Nanobody variants against a bacterial rubredoxin-like protein

Target, a bacterial rubredoxin-like protein: MTLYPVVLMGISLIQYGEDIMATTGEKPGKGAYYCEKCGQRVDLDDHTDTLPPCPKCAHTKYKKG

Starting nanobody, numbered sequentially along the chain: QVQLVESGGGLVRPGGSLRLSCAASGSISIFSSMGWYRQAPGKQRELVARIYLLGYTNYADSVKGRFTISRDNAKNAVYLQMNSLKPEDTAVYYCNARDLDYPYEEYWGQGTQVTVSS

All structures and binding outcomes here were predicted by computation, not measured.

1. S32K replaced a CDR1 serine that lay against the target's Pro55. Predicted binding rose, and this variant became the template. Lys32 kept the proline contact and hydrogen-bonded to target Gln40, probably helped by its greater reach. The binder's Asn58 also gained a hydrogen bond to target Thr50.

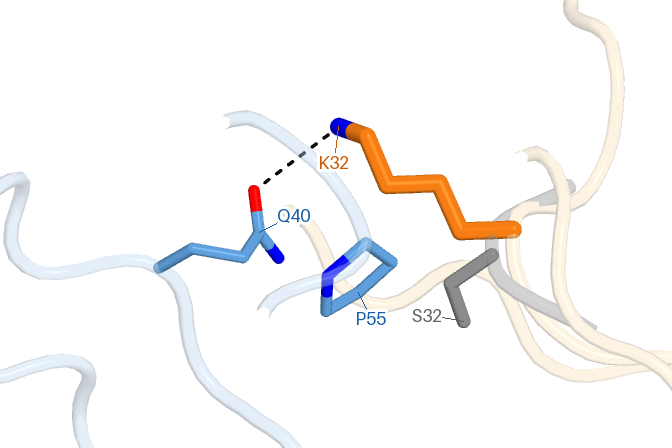
S32K beside target Gln40 and Pro55, with the old side chain gray, the new one orange and target residues blue. Dashes in these pictures mark polar contacts in a single prediction; the text counts only contacts that most of the models share.

2. L53R and L54F changed CDR2 leucines that respectively grazed and packed against target Pro55, while Y104L removed a CDR3 tyrosine resting on target Arg41. The combination seemed to diminish modelled affinity and was set aside. Arg53 hydrogen-bonded to the Pro55 backbone and Phe54 spread onto target Lys56 and Ala58, but Leu104 made no lasting contact. The binder's Arg50 lost its salt bridges to target Asp45 and Asp49, which may have outweighed the gains.

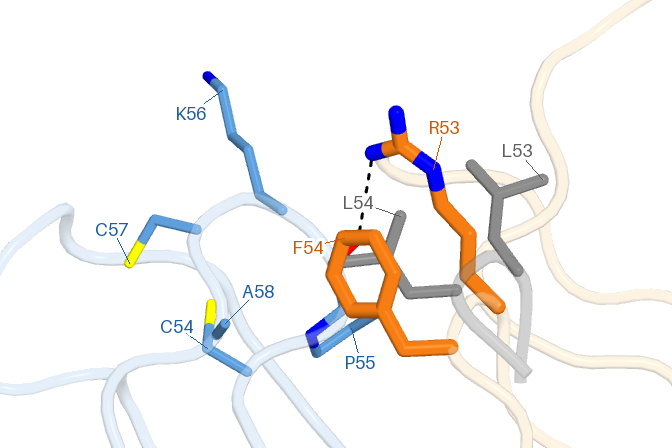
L53R and L54F near target Pro55, Lys56 and Ala58.

3. Y56H exchanged the CDR2 tyrosine lying on target Pro52 and Pro53. There was reason to expect much weaker binding, and the template stood. No reliable complex emerged. Aromatic rings stack well on proline, so the smaller ring may have offered too little surface in this particular background.

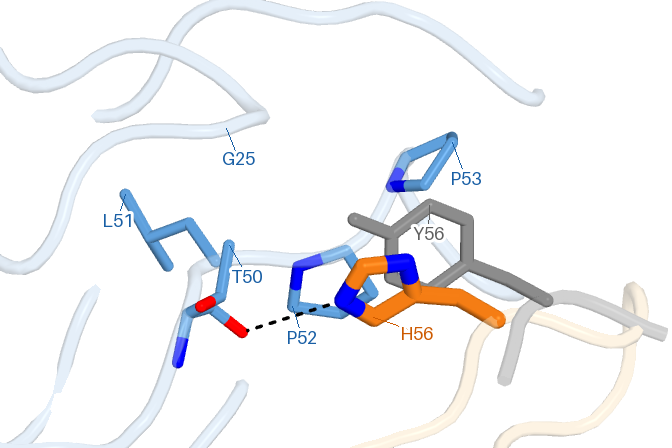
Y56H near target Thr50, Pro52 and Pro53.

4. K32S, Y52W and Y56H came together. Lys32 had touched target Gln40 and Pro55; Tyr52, in CDR2, had covered Val42, Pro52 and Pro55; and Tyr56 had lain on Pro52 and Pro53. Computed binding rose, giving a new template. Ser32 kept only Pro55, and Trp52 sat on Val42 and Pro52. His56 packed along target Leu51, Pro52 and Pro53 and hydrogen-bonded to Thr50, including its backbone. Since histidine had fared badly alone, its value evidently depended on context, perhaps on the larger nonpolar ring at 52.

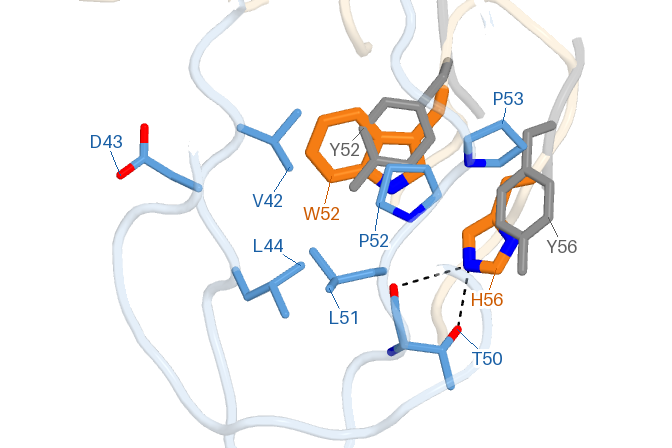
Y52W and Y56H along target Val42 and Thr50 through Pro53.

5. R50L removed the CDR2 arginine paired with target Asp45, and L100Q replaced a CDR3 leucine that touched target Gln40, Pro55 and Lys56, its backbone hydrogen-bonded to Gln40. The pair seemed to diminish predicted affinity sharply and was discarded. The binder could not be placed with confidence. Leucine cannot form a salt bridge and glutamine is a more polar packing partner, so either edit could have been responsible.

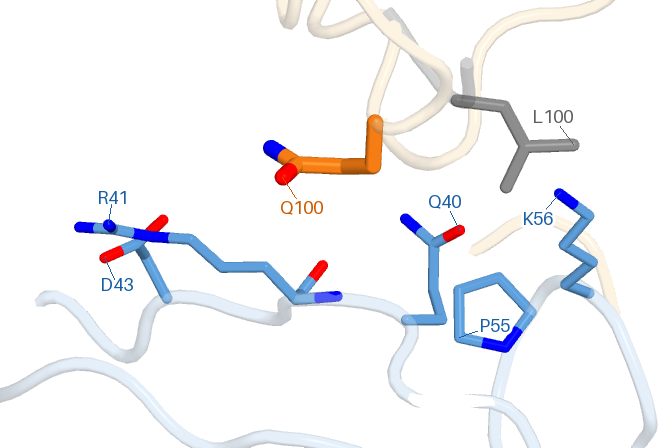
L100Q, overlaid on the template's pose, near target Gln40, Pro55 and Lys56.

6. N58Y replaced a CDR2 asparagine that lay against target Asp49 and hydrogen-bonded to Thr50, backbone included. There was reason to expect far weaker binding, so the asparagine stayed. The variant had no dependable pose. A small amide can both donate and accept hydrogen bonds at close range, and a bulky ring probably could not reproduce that fit.

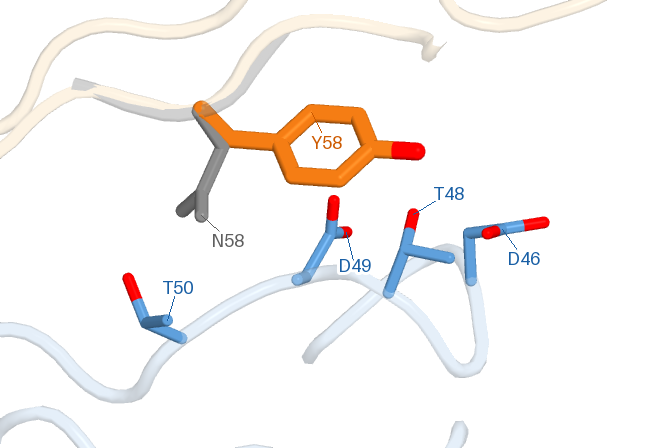
N58Y, overlaid on the template's pose, near target Asp49 and Thr50.

7. I30S changed a CDR1 residue with no persistent target contact, and Y104L replaced a tyrosine that now both packed against and hydrogen-bonded to target Arg41. Modelled binding rose, and both edits entered the template. Ser30 also stayed clear of the target, while Leu104 kept the Arg41 packing without the hydrogen bond. With nothing new formed, the contacts did not explain the gain.

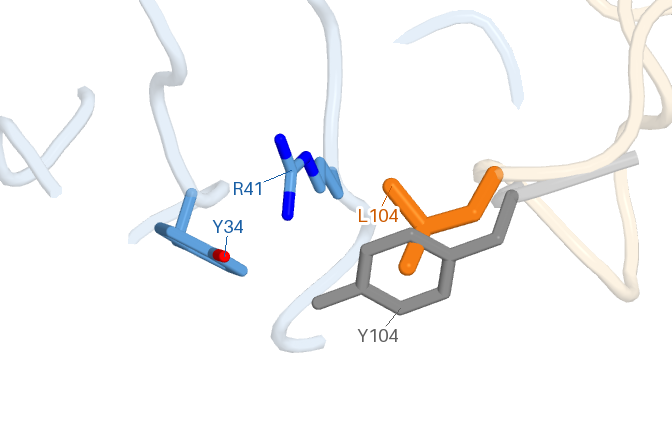
Y104L beside target Tyr34 and Arg41.

8. W52R removed the tryptophan on target Val42 and Pro52, and R98Q removed a CDR3 arginine that formed a salt bridge with target Asp45 and a hydrogen bond to the Asp43 backbone. Together they seemed to cut predicted affinity severely, leaving the template unchanged. No credible arrangement was found. Placing a charge on a nonpolar patch and withdrawing one from an acidic patch were both plausible causes.

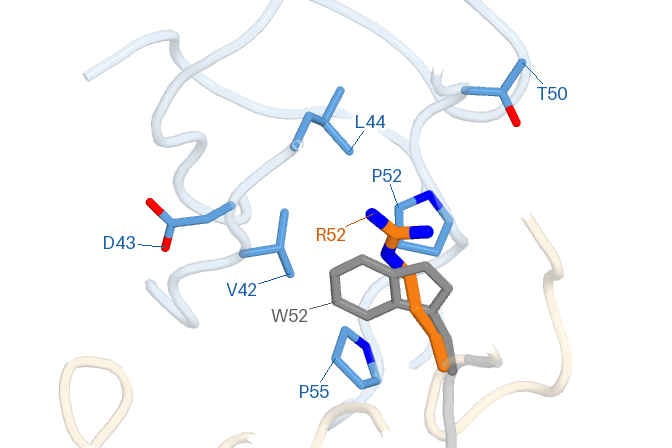
W52R, overlaid on the template's pose, near target Val42 and Pro52.

9. L54I, N58K and L100I altered the leucine on target Pro55 and Ala58, the asparagine at target Asp49 and Thr50, and the leucine spanning target Gln40, Pro55 and Lys56. There was reason to expect much weaker binding, and none was kept. The pose became uncertain. Lysine might have suited Asp49 by charge, but it could not copy the amide's hydrogen bonding; the branched isoleucines may also have contributed.

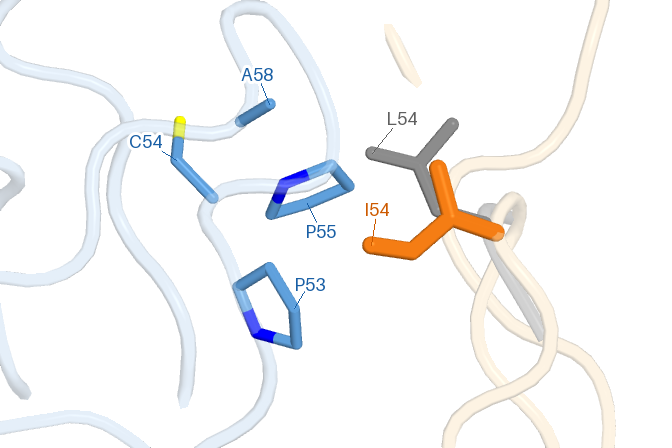
L54I, overlaid on the template's pose, near target Pro55 and Ala58.

10. N58T and L100P again changed the partner of target Thr50 and the residue whose backbone bonded to target Gln40. Predicted binding dropped steeply, and the template held. There was no trustworthy complex to inspect. Threonine may have been too short, while proline, which lacks a backbone NH and restricts the chain, may have distorted CDR3.

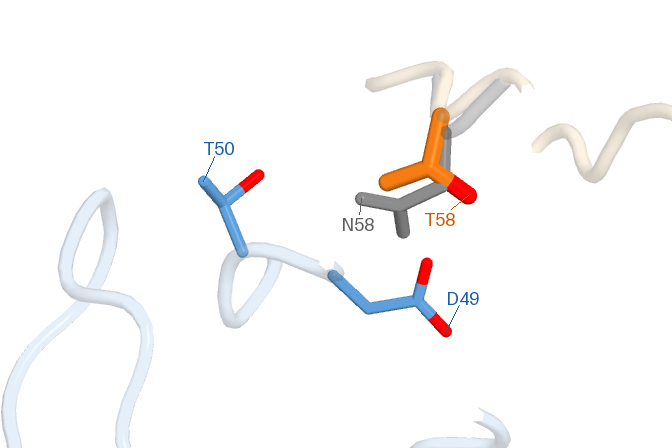
N58T, overlaid on the template's pose, near target Asp49 and Thr50.

11. N58S and L100H changed those same positions, and P103A replaced a CDR3 proline resting on target Arg41. The set seemed to diminish computed affinity greatly and was rejected. Again the binder found no settled position. Loss of Asn58 was a recurring suspect, although a more polar residue at 100 or a looser CDR3 could also have mattered.

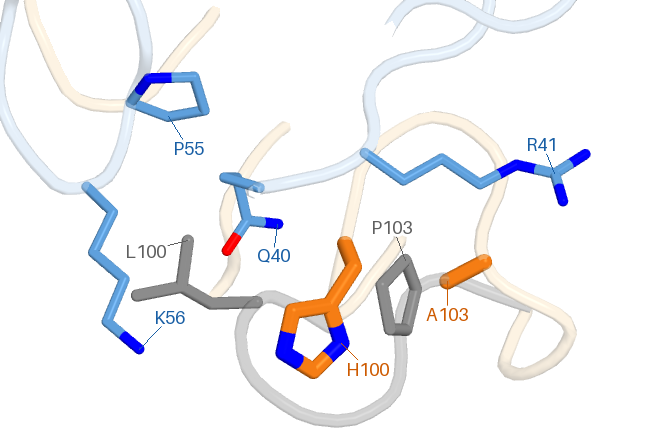
L100H and P103A, overlaid on the template's pose, near target Gln40, Arg41, Pro55 and Lys56.

12. S32A changed the serine on target Pro55, T57K a CDR2 threonine that only brushed target Thr50, and L100I the leucine at target Gln40, Pro55 and Lys56. There was reason to expect weaker binding, so the template was retained. Each new residue kept its predecessor's contacts, and the binder's Arg50 and Arg98 gained salt bridges to target Asp49 and Asp43, respectively. However, His56 lost target Leu51 and its bond to the Thr50 backbone, and Asn58 came off Asp49. Close fit along this loop apparently mattered more than extra charge pairs.

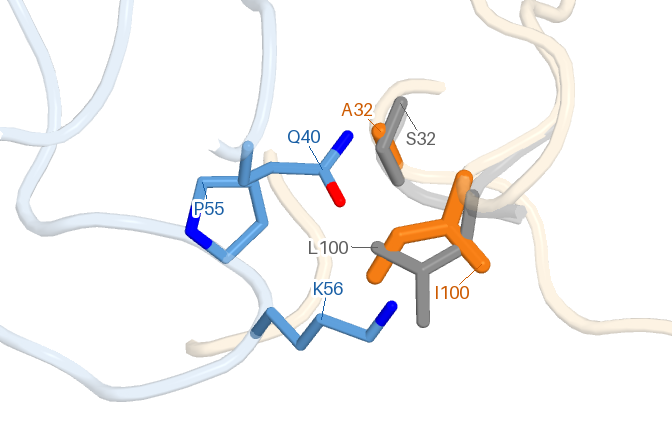
S32A and L100I near target Gln40, Pro55 and Lys56.

13. L53R replaced a leucine now packed on target Pro55, and D101A a CDR3 aspartate that barely reached target Lys56. Modelled binding rose, and this became the template. Arg53 kept the packing and added a hydrogen bond to the Pro55 backbone, while Ala101 had no stable contact. The new bond may have helped, though neither edit was tested alone. The gain came despite framework Lys64 approaching the like-charged target Lys27.

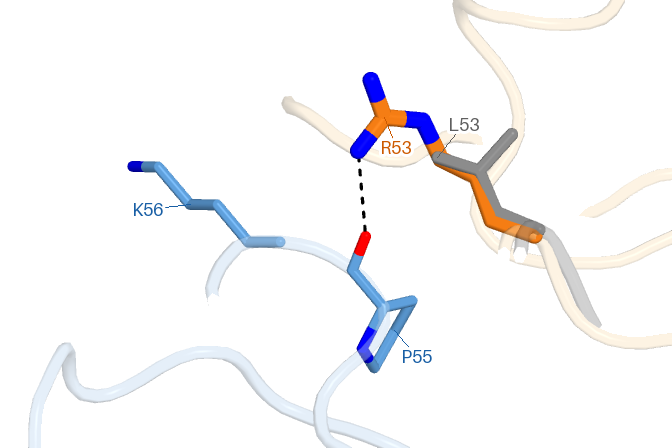
L53R beside target Pro55 and Lys56.

14. H56Y restored tyrosine in place of the histidine that hydrogen-bonded to target Thr50 and packed along Leu51 to Pro53. It seemed to diminish predicted affinity, so histidine stayed. Tyr56 touched target Thr24, Thr50 and both prolines, but gave up Leu51 and the hydrogen bonds. The binder's Asn58 also lost its bond to the Thr50 backbone, and new polar contacts with target Asp49 did not compensate. With Trp52 present, the compact, polar ring appeared to fit better.

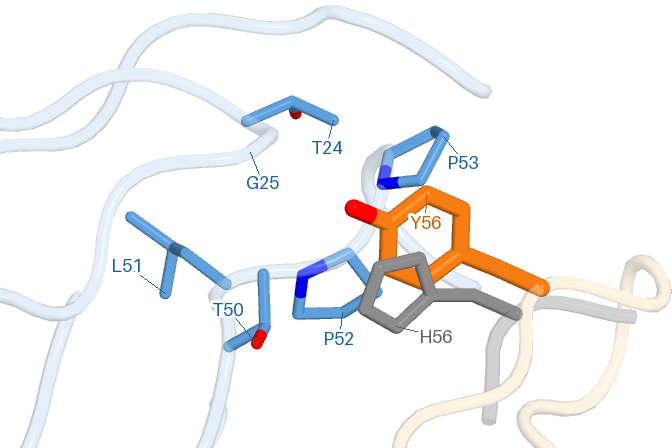
H56Y near target Thr24 and Thr50 through Pro53.

15. L54F enlarged the leucine on target Ala58, and P103K replaced the proline on target Arg41. There was reason to expect weaker binding, and the template was kept. Phe54 covered target Cys54, Pro55 and Ala58, but Lys103 made no sustained contact. Losing the proline's packing and rigidity, or putting a positive charge near Arg41, may have been the cost, though the phenylalanine could not be excluded.

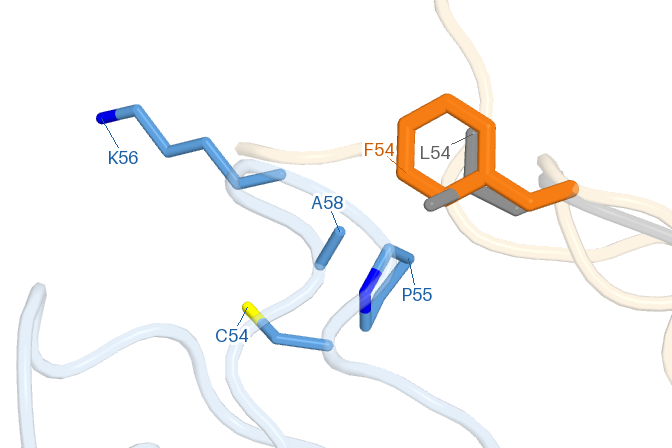
L54F near target Cys54, Pro55 and Ala58.

16. R53S, L54F and H56Y changed the CDR2 residues holding target Pro55, Ala58 and the Thr50 to Pro53 stretch, respectively. Computed binding dropped sharply, and the variant was discarded. Ser53 still bonded to the Pro55 backbone and Phe54 packed broadly, but Tyr56 made no hydrogen bond to Thr50. The binder's Arg50 also lost its salt bridge to target Asp45. These polar losses probably outweighed the added aromatic contact.

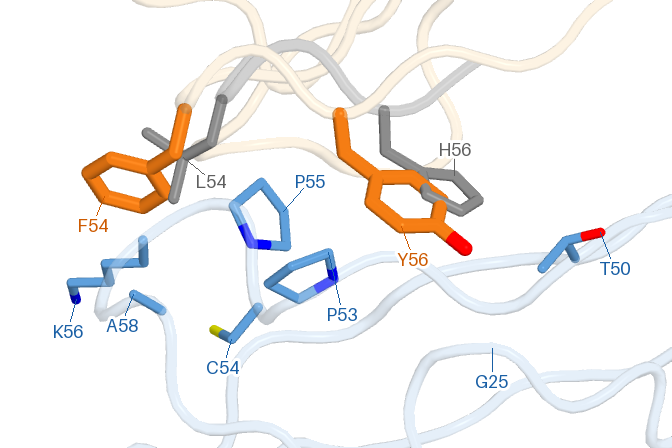
L54F and H56Y near target Thr50, Pro53, Pro55 and Ala58.

The best design was variant 13, carrying I30S, Y52W, L53R, Y56H, D101A and Y104L. It had a confidently modelled interface and was predicted to bind far better than the starting nanobody.

Final sequence: QVQLVESGGGLVRPGGSLRLSCAASGSISSFSSMGWYRQAPGKQRELVARIWRLGHTNYADSVKGRFTISRDNAKNAVYLQMNSLKPEDTAVYYCNARDLAYPLEEYWGQGTQVTVSS

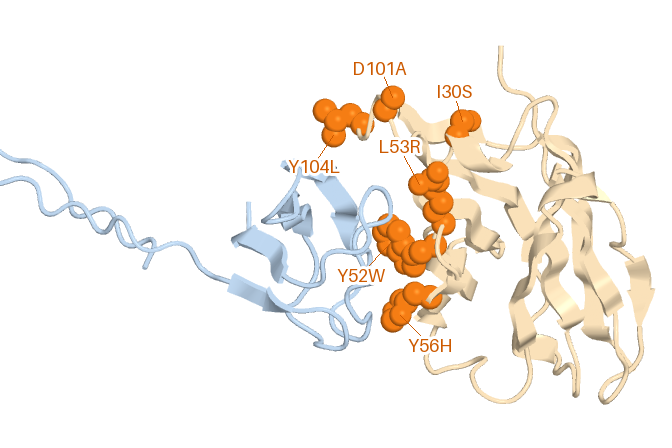
The final complex, with the target pale blue, the binder pale orange and side chains that differ from the start as orange spheres.

For this target, the predictions favored close packing on the proline-rich loop, supported by short polar contacts. The clearest preferences were the binder's Asn58 and His56, both hydrogen-bonded to target Thr50, with histidine favored only in designs that also had Trp52 over target Val42 and Pro52. Target Asp45 appeared to want positive partners, supplied by Arg50 and Arg98 and flanked by framework Tyr37 and Leu47, though neither arginine was replaced alone.

Around target Pro55, the favored design offered a small Ser32, a hydrogen bond from position 53 to the target backbone, and Leu100, whose own backbone held target Gln40. Leu54 covered target Ala58, and the nonpolar Pro103 and Leu104 lay against target Arg41.

The predictions argued against replacing Asn58, removing the arginines at 50 and 98, or trading the Thr50 hydrogen bonds for more aromatic surface or extra salt bridges. Phenylalanine at 54 and substitutions at 100 appeared only in variants with weaker predicted binding, but always alongside other edits, so those warnings are less certain.